# Editing a nanobody against an ABC transporter domain-containing protein

Target sequence: MIEFERVTKKYGNVIALDDVSLSLEKGKIIGVLGANGSGKSTFLKLIAGLVFPTKGKVLVDGMEVTRKISGKVAYLSELDAYYDSFTVQDMLEFYASQFSDFHKEKAHDILEFMEIQPDKKIRQLSKGGRGRAKIAFTLAREAPILLMDEPLSGLDPMVRESIVKGLISFVDLERQTIVMTTHEIDEVEPLLDEAIFLRDGKVAERVHVDELRETSRDSVVNRLKKIYKGEERP

Starting nanobody, numbered sequentially like the target: QVQLVESGGGLVQSGDSLRLSCTASGRFFSLFAFGWYRQAPGKRRELVADIYLDDSTFYADSVKGRFTISRDNTKDTVYLQMNSLKPEDTAVYYCNANAAGFGPDYWGKGTQVTVSS

This is the structural model for those sequences.
Amino acid sequence: MIEFERVTKKYGNVIALDDVSLSLEKGKIIGVLGANGSGKSTFLKLIAGLVFPTKGKVLVDGMEVTRKISGKVAYLSELDAYYDSFTVQDMLEFYASQFSDFHKEKAHDILEFMEIQPDKKIRQLSKGGRGRAKIAFTLAREAPILLMDEPLSGLDPMVRESIVKGLISFVDLERQTIVMTTHEIDEVEPLLDEAIFLRDGKVAERVHVDELRETSRDSVVNRLKKIYKGEERP
Amino acid sequence: QVQLVESGGGLVQSGDSLRLSCTASGRFFSLFAFGWYRQAPGKRRELVADIYLDDSTFYADSVKGRFTISRDNTKDTVYLQMNSLKPEDTAVYYCNANAAGFGPDYWGKGTQVTVSS
């Protein structure tokens, strides 16, 4: 269980999250949605232990999140750094050496599913190829929490589809929880159990996606639009 | 792989200041969070201070207001400025680094700080 207890995160005079309290249940796929600057990335970075809250605390299974959380969290890396000589296979071996929960056979299965050749140098991959590889290395981690900041951003529709199919095929929801941000809401909505809508660092609304569709005859995309159009009540 | 080398320890008098340095070798210094731990004889290793990727910090209550952690990404170095030192601060001080969601902890070999009364 992931818990935010009155969390505020400031960057100078800018408040990225403002007194946020909520709990995220295990075994769910949770979308954290909102405009740029709404606090989405800060929300994920706090769970990942990449940044520290100005006030309040974040807890994972009752333990306060610090920079030492890495054994419980796999974060879709922003490390697009290229080693001139590193192949995809070299990077796979590096992850295997660094994380005891990294499953090499699963990584190979996901790379094959994503049509990524292990002998290719990372710098030779397209942006889409690097996106697929990052997903493969993240999904090969058997961490209980998978965090994905804009996993589909800047990728063409075919690459986005392969990533979504990879999530469906390789995530173990009996053991794993996914928290992701995205602007590609229509492509991700079928996967989501819950959506959290952020605006100006606050939780504007939280919904169960199936209930939103069935009870309100609405979509995640339409609800986001309503929240950002001002005073409308969802 | 990251290697961490601490320096700046020594023997000082109560009330003095010291500045510890931790120089990191390897790539991606700016993608790591860092911390200082200390271990006094017969005691468990304890957290002193953390510095996160956005330079936000955490301090143990015993050092808050007296110690300051900082880093210089151009020198691949993390600092611990220790002011108003007390005999209770006597310990081996260790640098620690990790990339959250990426890689294990890395530890330096430590540097001795001794504060006489």

All structures and binding outcomes here are predicted from modeled complexes, not measured.

## Step 1: L31I/Y52S

The starting binder is the first reference. Its CDR1 Leu31 makes no steady contact, while CDR2 Tyr52 packs against target Gly49, Leu50, Val51, Phe52, Thr66 and Arg67 and hydrogen-bonds to Arg67's backbone. Does L31I/Y52S improve predicted recognition of the target?

Result: No, predicted recognition worsens sharply, with no reliable pose. Serine is probably too small to fill the ring's place.

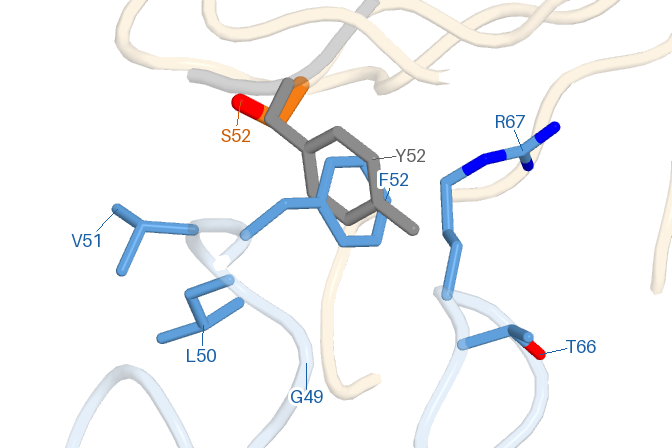
Y52S beside target Gly49 to Phe52, Thr66 and Arg67, with the old side chain gray, the new orange and target residues blue. Each close-up shows one of several predicted models, with close polar atoms joined by dashes; the discussion ignores those that don't recur across predictions.

## Step 2: D54L/F102V

Binder Asp54 (CDR2) salt-bridges target Lys9, hydrogen-bonds to Tyr11 and touches Val51. Binder Phe102 (CDR3) rests on target Phe99. Is D54L/F102V predicted to harm or help the complex?

Result: Very harmful; the model finds no convincing placement. Leucine cannot make aspartate's polar bonds and valine has less reach than phenylalanine, so either could be responsible.

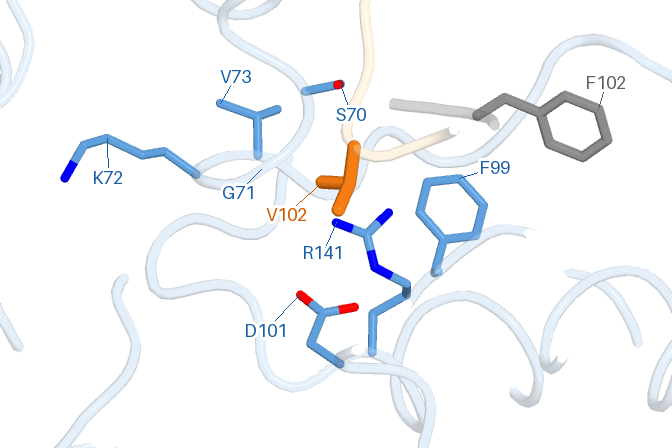
F102V laid onto the reference pose, near target Ser70 to Val73 and Phe99.

## Step 3: A33L/G103P

Binder Ala33 (CDR1) packs against target Arg67, and binder Gly103 (CDR3) grazes target Ser70, Gln98 and Phe99. Does the A33L/G103P variant lose or gain predicted affinity?

Result: It gains substantially and becomes the reference. Leu33 reaches target Leu50 as well as Arg67, and Pro103 packs against Gln98 and Phe99. Binder Ser56 and Phe102 add packing, though Phe34 loses a backbone hydrogen bond and Asp105 some packing. Extra nonpolar contact and a loop stiffened by proline may both contribute.

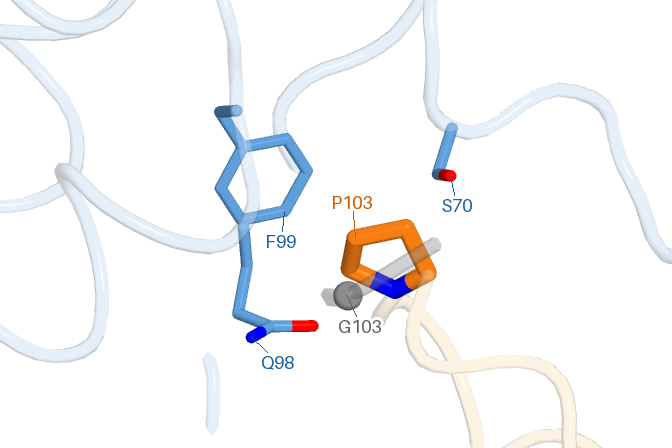
G103P beside target Ser70, Gln98 and Phe99.

## Step 4: A100G/D105E

In CDR3, Ala100 brushes target Leu50, and Asp105 salt-bridges target Lys68. Does A100G/D105E make the modeled association less stable?

Result: Yes, much less, and the pose becomes uncertain. Glycine may loosen the loop, or the longer glutamate may misplace the charge.

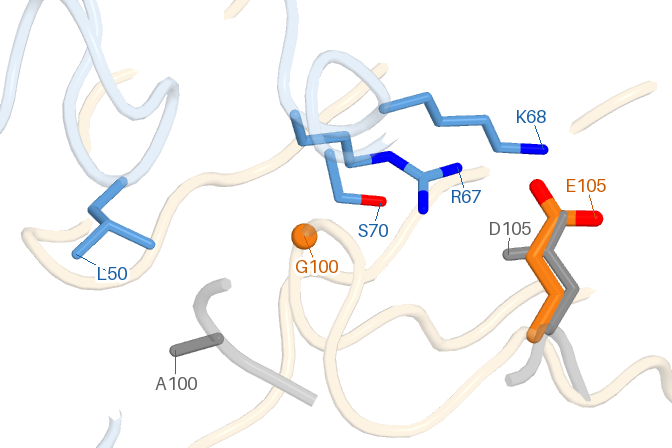
A100G/D105E laid onto the reference pose, near target Leu50, Arg67, Lys68 and Ser70.

## Step 5: Y52M/P103W

Binder Tyr52 lies between target Leu50 and Arg67, and binder Pro103 meets target Gln98 and Phe99. What would you anticipate for predicted binding with Y52M/P103W?

Result: A steep decline, without a dependable pose. Methionine lacks tyrosine's flat ring and hydroxyl, while tryptophan may crowd the space proline fits.

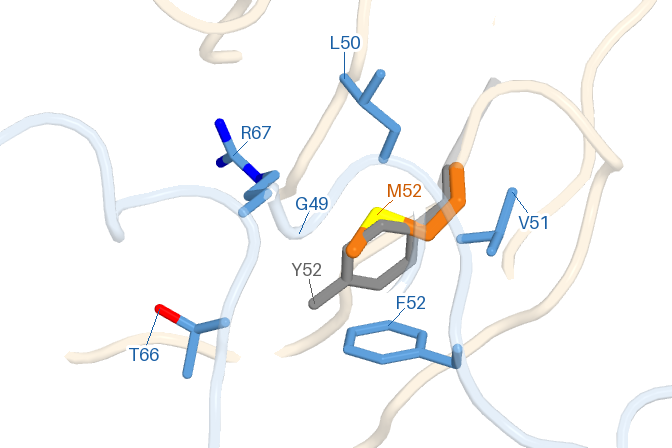
Y52M among target Gly49 to Phe52, Thr66 and Arg67.

## Step 6: F28I/Y52S

In the reference, CDR1 Phe28 leans on target Tyr82, and Tyr52 retains its contacts around target Arg67. Does F28I/Y52S improve modeled recognition?

Result: No, modeled recognition is far worse, and no clear pose emerges. Sharing this outcome with step 1 casts suspicion on Ser52, although losing Phe28's ring may also matter.

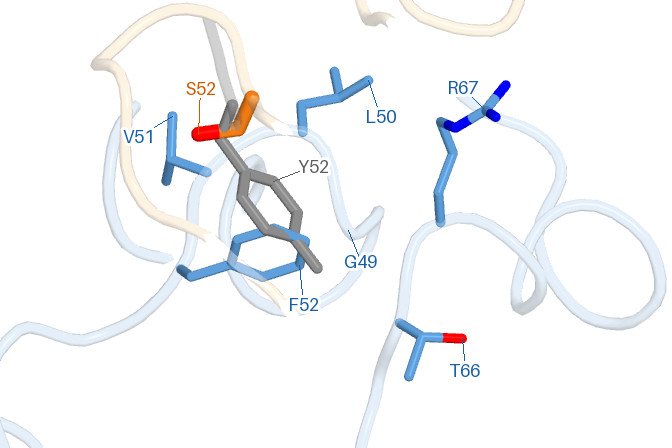
Y52S against target Gly49 to Phe52, Thr66 and Arg67.

## Step 7: F34Y/G35V

Phe34 and Gly35, in CDR1, only skim target Arg67. Is F34Y/G35V harmful or helpful to the modeled complex?

Result: Strongly harmful, leaving no trustworthy pose. Such faint contacts do not explain this; the added bulk might disturb the nanobody's own packing.

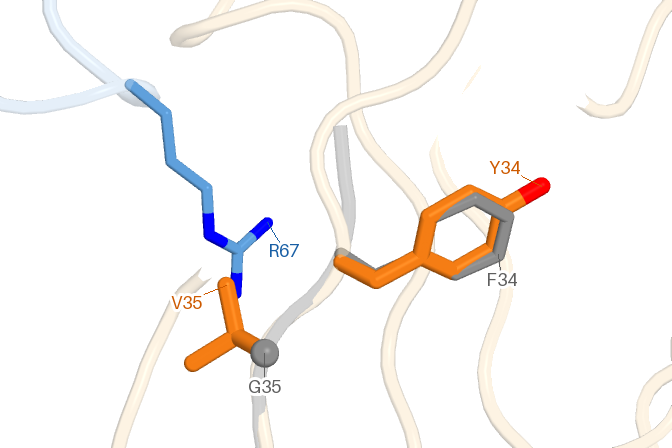
F34Y/G35V laid onto the reference pose, beside target Arg67.

## Step 8: F58Y/A99L

Binder Phe58 (CDR2) packs against target Phe52, while binder Ala99 (CDR3) has no lasting contact. Does F58Y/A99L lose or gain predicted affinity?

Result: It gains, and both edits enter the reference. Tyr58 keeps the Phe52 contact, Leu99 reaches target Tyr82, and binder Phe102 adds a backbone hydrogen bond to target Ser70. Leucine's nonpolar contact with a ring is a plausible cause, but neither edit is tested alone.

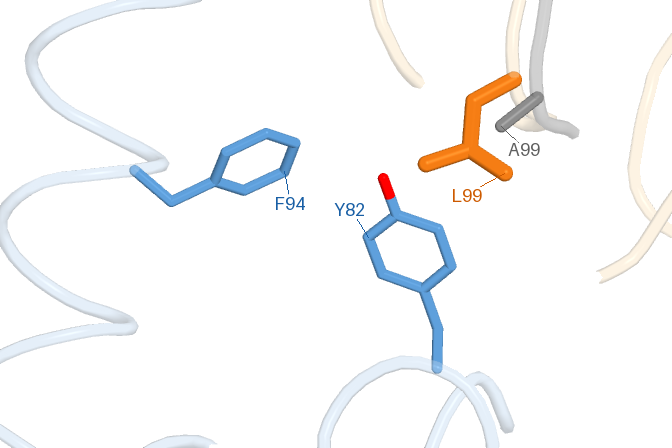
A99L near target Tyr82 and Phe94.

## Step 9: G101Y/F102N

In CDR3, Gly101 lightly touches target Leu50, Ser70 and Phe99. Phe102 bonds to Ser70 and nestles among target Phe94, Tyr95, Gln98 and Phe99. Does G101Y/F102N destabilize the predicted association?

Result: Yes, the predicted association is less stable. Tyr101 gains packing with target Leu50, Tyr75 and Ser77, but Asn102 keeps only Phe99, and binder Pro103 leaves Gln98. A small polar amide probably suits this aromatic patch poorly.

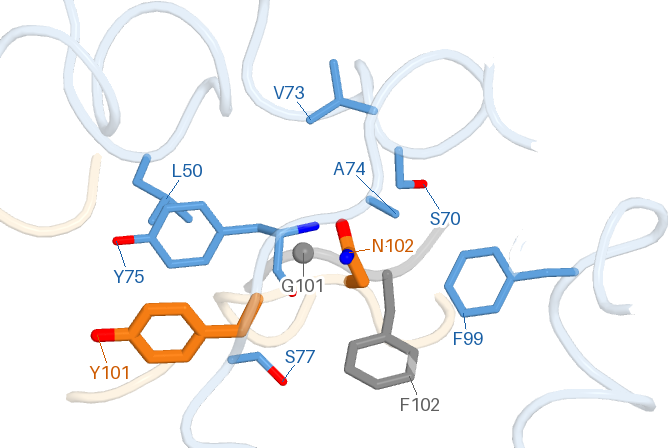
G101Y/F102N near target Leu50, Ser70, Tyr75, Ser77 and Phe99.

## Step 10: Y52N/L53Y

Binder Tyr52 covers target Gly49 to Phe52. Its neighbor Leu53 packs against target Leu50, and their backbones share a hydrogen bond. How would you expect Y52N/L53Y to affect modeled binding?

Result: A large decline, with the binder's position unresolved. Asparagine offers hydrogen bonds but little packing surface, and a ring at 53 apparently cannot compensate.

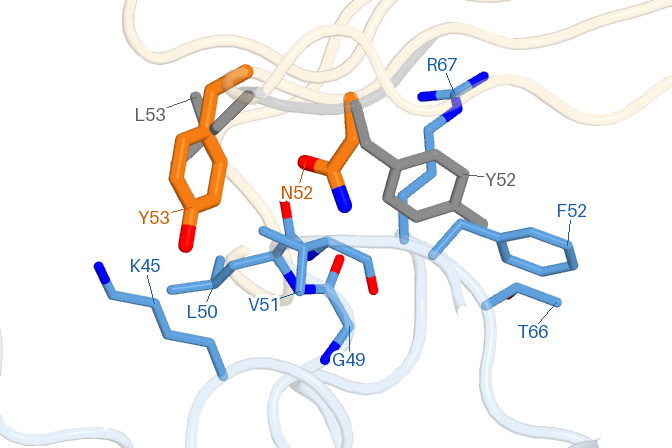
Y52N/L53Y laid onto the reference pose, near target Lys45, Gly49 to Phe52 and Arg67.

## Step 11: Y58F/N98Y

Binder Tyr58 touches target Phe52, and CDR3 Asn98 hydrogen-bonds to both the backbone and side chain of target Arg67. Does Y58F/N98Y improve predicted recognition?

Result: No, predicted recognition falls markedly. Phe58 still meets Phe52, but Tyr98 trades the Arg67 bonds for packing against Ser70. Binder Ser56 loses its packing and Phe102 its Ser70 bond. Since earlier references carry Phe58, losing asparagine's amide is the likelier cause.

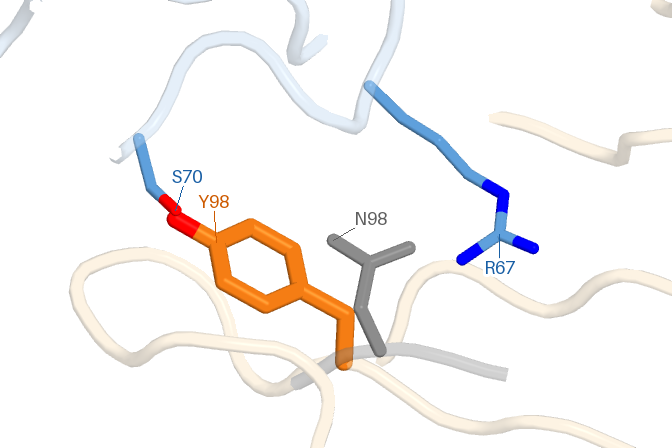
N98Y beside target Arg67 and Ser70.

## Step 12: N98Y/F102H

Binder Asn98 bonds to target Arg67, while binder Phe102 occupies the aromatic patch around target Phe99. Is N98Y/F102H expected to harm or help the complex?

Result: Very harmful in the model. Tyr98 packs against Arg67 and Lys68 without the hydrogen bonds, and the smaller, more polar His102 retains only Tyr95 and Phe99. Binder Pro103 also leaves Gln98. Both sites probably contribute.

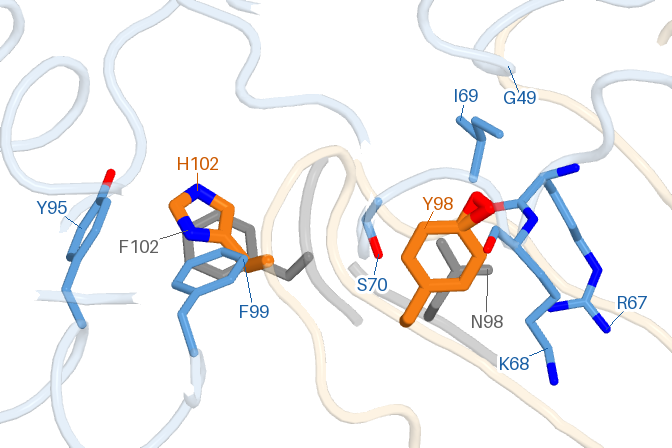
N98Y/F102H near target Arg67 to Ser70, Tyr95 and Phe99.

## Step 13: Y52H/L99A

Binder Tyr52 reaches target Arg67's backbone, and binder Leu99 rests on target Tyr82. Does Y52H/L99A lose or gain computed affinity?

Result: It loses heavily and yields no credible pose. The starting binder docks with Ala99, which points toward histidine: though aromatic, it may be too short and polar here.

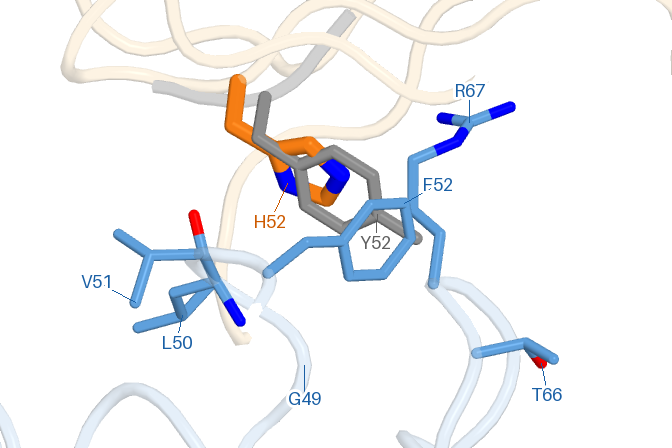
Y52H among target Gly49 to Phe52, Thr66 and Arg67.

## Step 14: Y52R/N96Q

Binder Tyr52 packs against target Arg67, to which CDR3 Asn96 hydrogen-bonds. Does Y52R/N96Q make the modeled association less stable?

Result: Yes, far less. Gln96 keeps its bond. Arg52 bonds to target Gly49's backbone and packs along Leu50 to Phe52, but brings positive charge close to Arg67. Binder Leu33, Tyr37 and Ser56 lose contacts. Repulsion and lost ring packing probably outweigh the gains, which include a salt bridge from binder Arg27 to target Asp84.

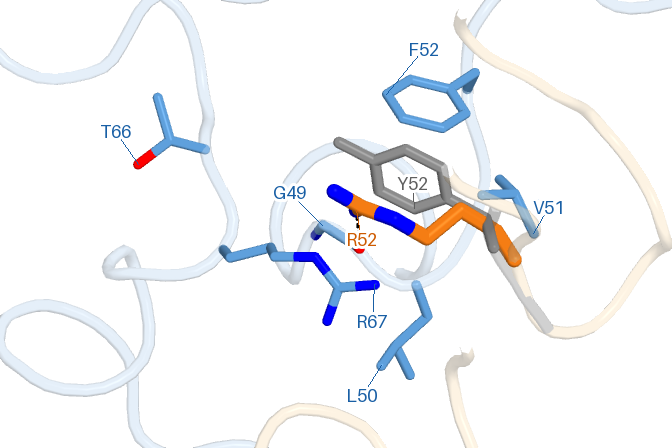
Y52R beside target Gly49 to Phe52, Thr66 and Arg67.

## Step 15: D50F/Y58W

In CDR2, Asp50 salt-bridges target Arg67, and Tyr58 lies against target Phe52. What outcome for predicted binding would you anticipate from D50F/Y58W?

Result: A severe decline, with no settled pose. Phenylalanine removes Arg67's charge partner, a likely cost, and tryptophan's bulk may add another.

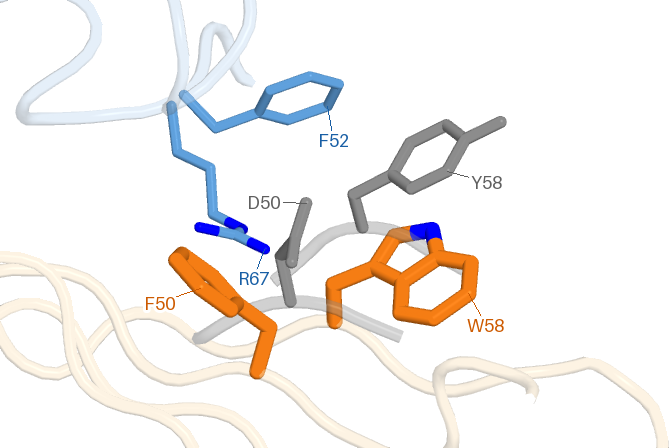
D50F/Y58W beside target Phe52 and Arg67.

## Step 16: L33I/L99R

Binder Leu33 touches target Leu50 and Arg67, and binder Leu99 touches target Tyr82. Does L33I/L99R improve computed recognition?

Result: No, computed recognition worsens. Both new residues keep those contacts, and Arg99 adds a salt bridge to target Asp80. However, binder Leu53 loses its Leu50 packing and Phe102 its Ser70 bond, suggesting that the new shapes displace their neighbors.

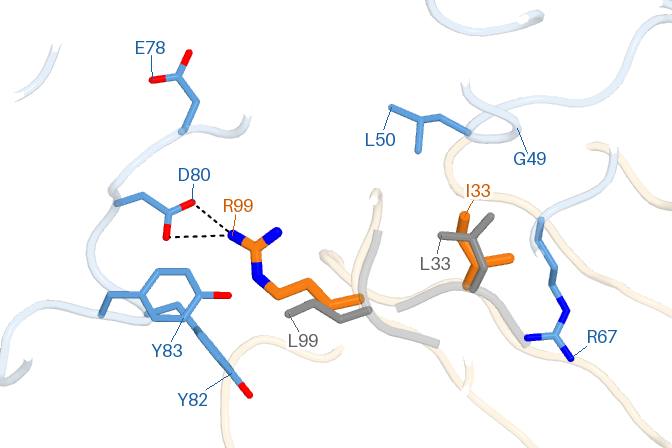
L33I/L99R near target Leu50, Arg67, Asp80 and Tyr82.

## The final design

The best design comes from step 8, carries A33L/F58Y/A99L/G103P, and is predicted to bind far better than the start, with a confidently modeled interface.

Final sequence: QVQLVESGGGLVQSGDSLRLSCTASGRFFSLFLFGWYRQAPGKRRELVADIYLDDSTYYADSVKGRFTISRDNTKDTVYLQMNSLKPEDTAVYYCNANLAGFPPDYWGKGTQVTVSS

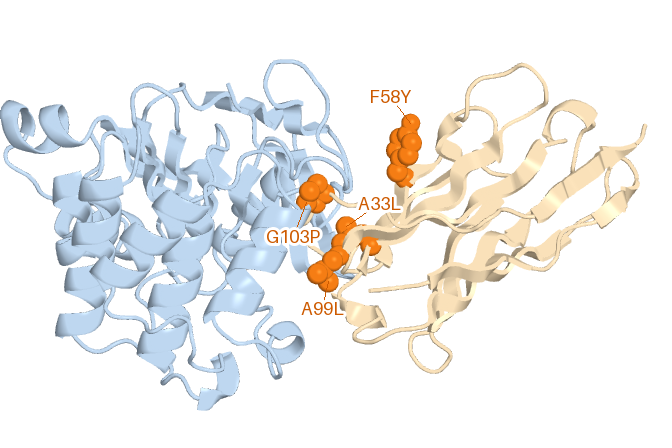
The final complex, with the target pale blue, the binder pale orange and the changed side chains as orange spheres.

## What this target wants

Because the edits come in pairs, preferences at single positions are inferences. Around target Arg67, the predictions favor binder Tyr52 for broad ring packing, Asp50 for opposite charge, and Asn96 and Asn98 for hydrogen bonds. Nearby, they favor keeping Asp54 for target Lys9, Asp105 for Lys68, and an aromatic residue at 58 for Phe52.

At the target's aromatic patch around Phe99, they favor binder Phe102 followed by Pro103. Leucines at 33 and 99 supply nonpolar contact with target Leu50 and Tyr82.

The predictions argue against replacing Tyr52, especially with a positive residue, and against bulk at 34 and 35, tyrosine at 98, or smaller side chains at 102. A new salt bridge or packing contact is not expected to pay when it costs established ones.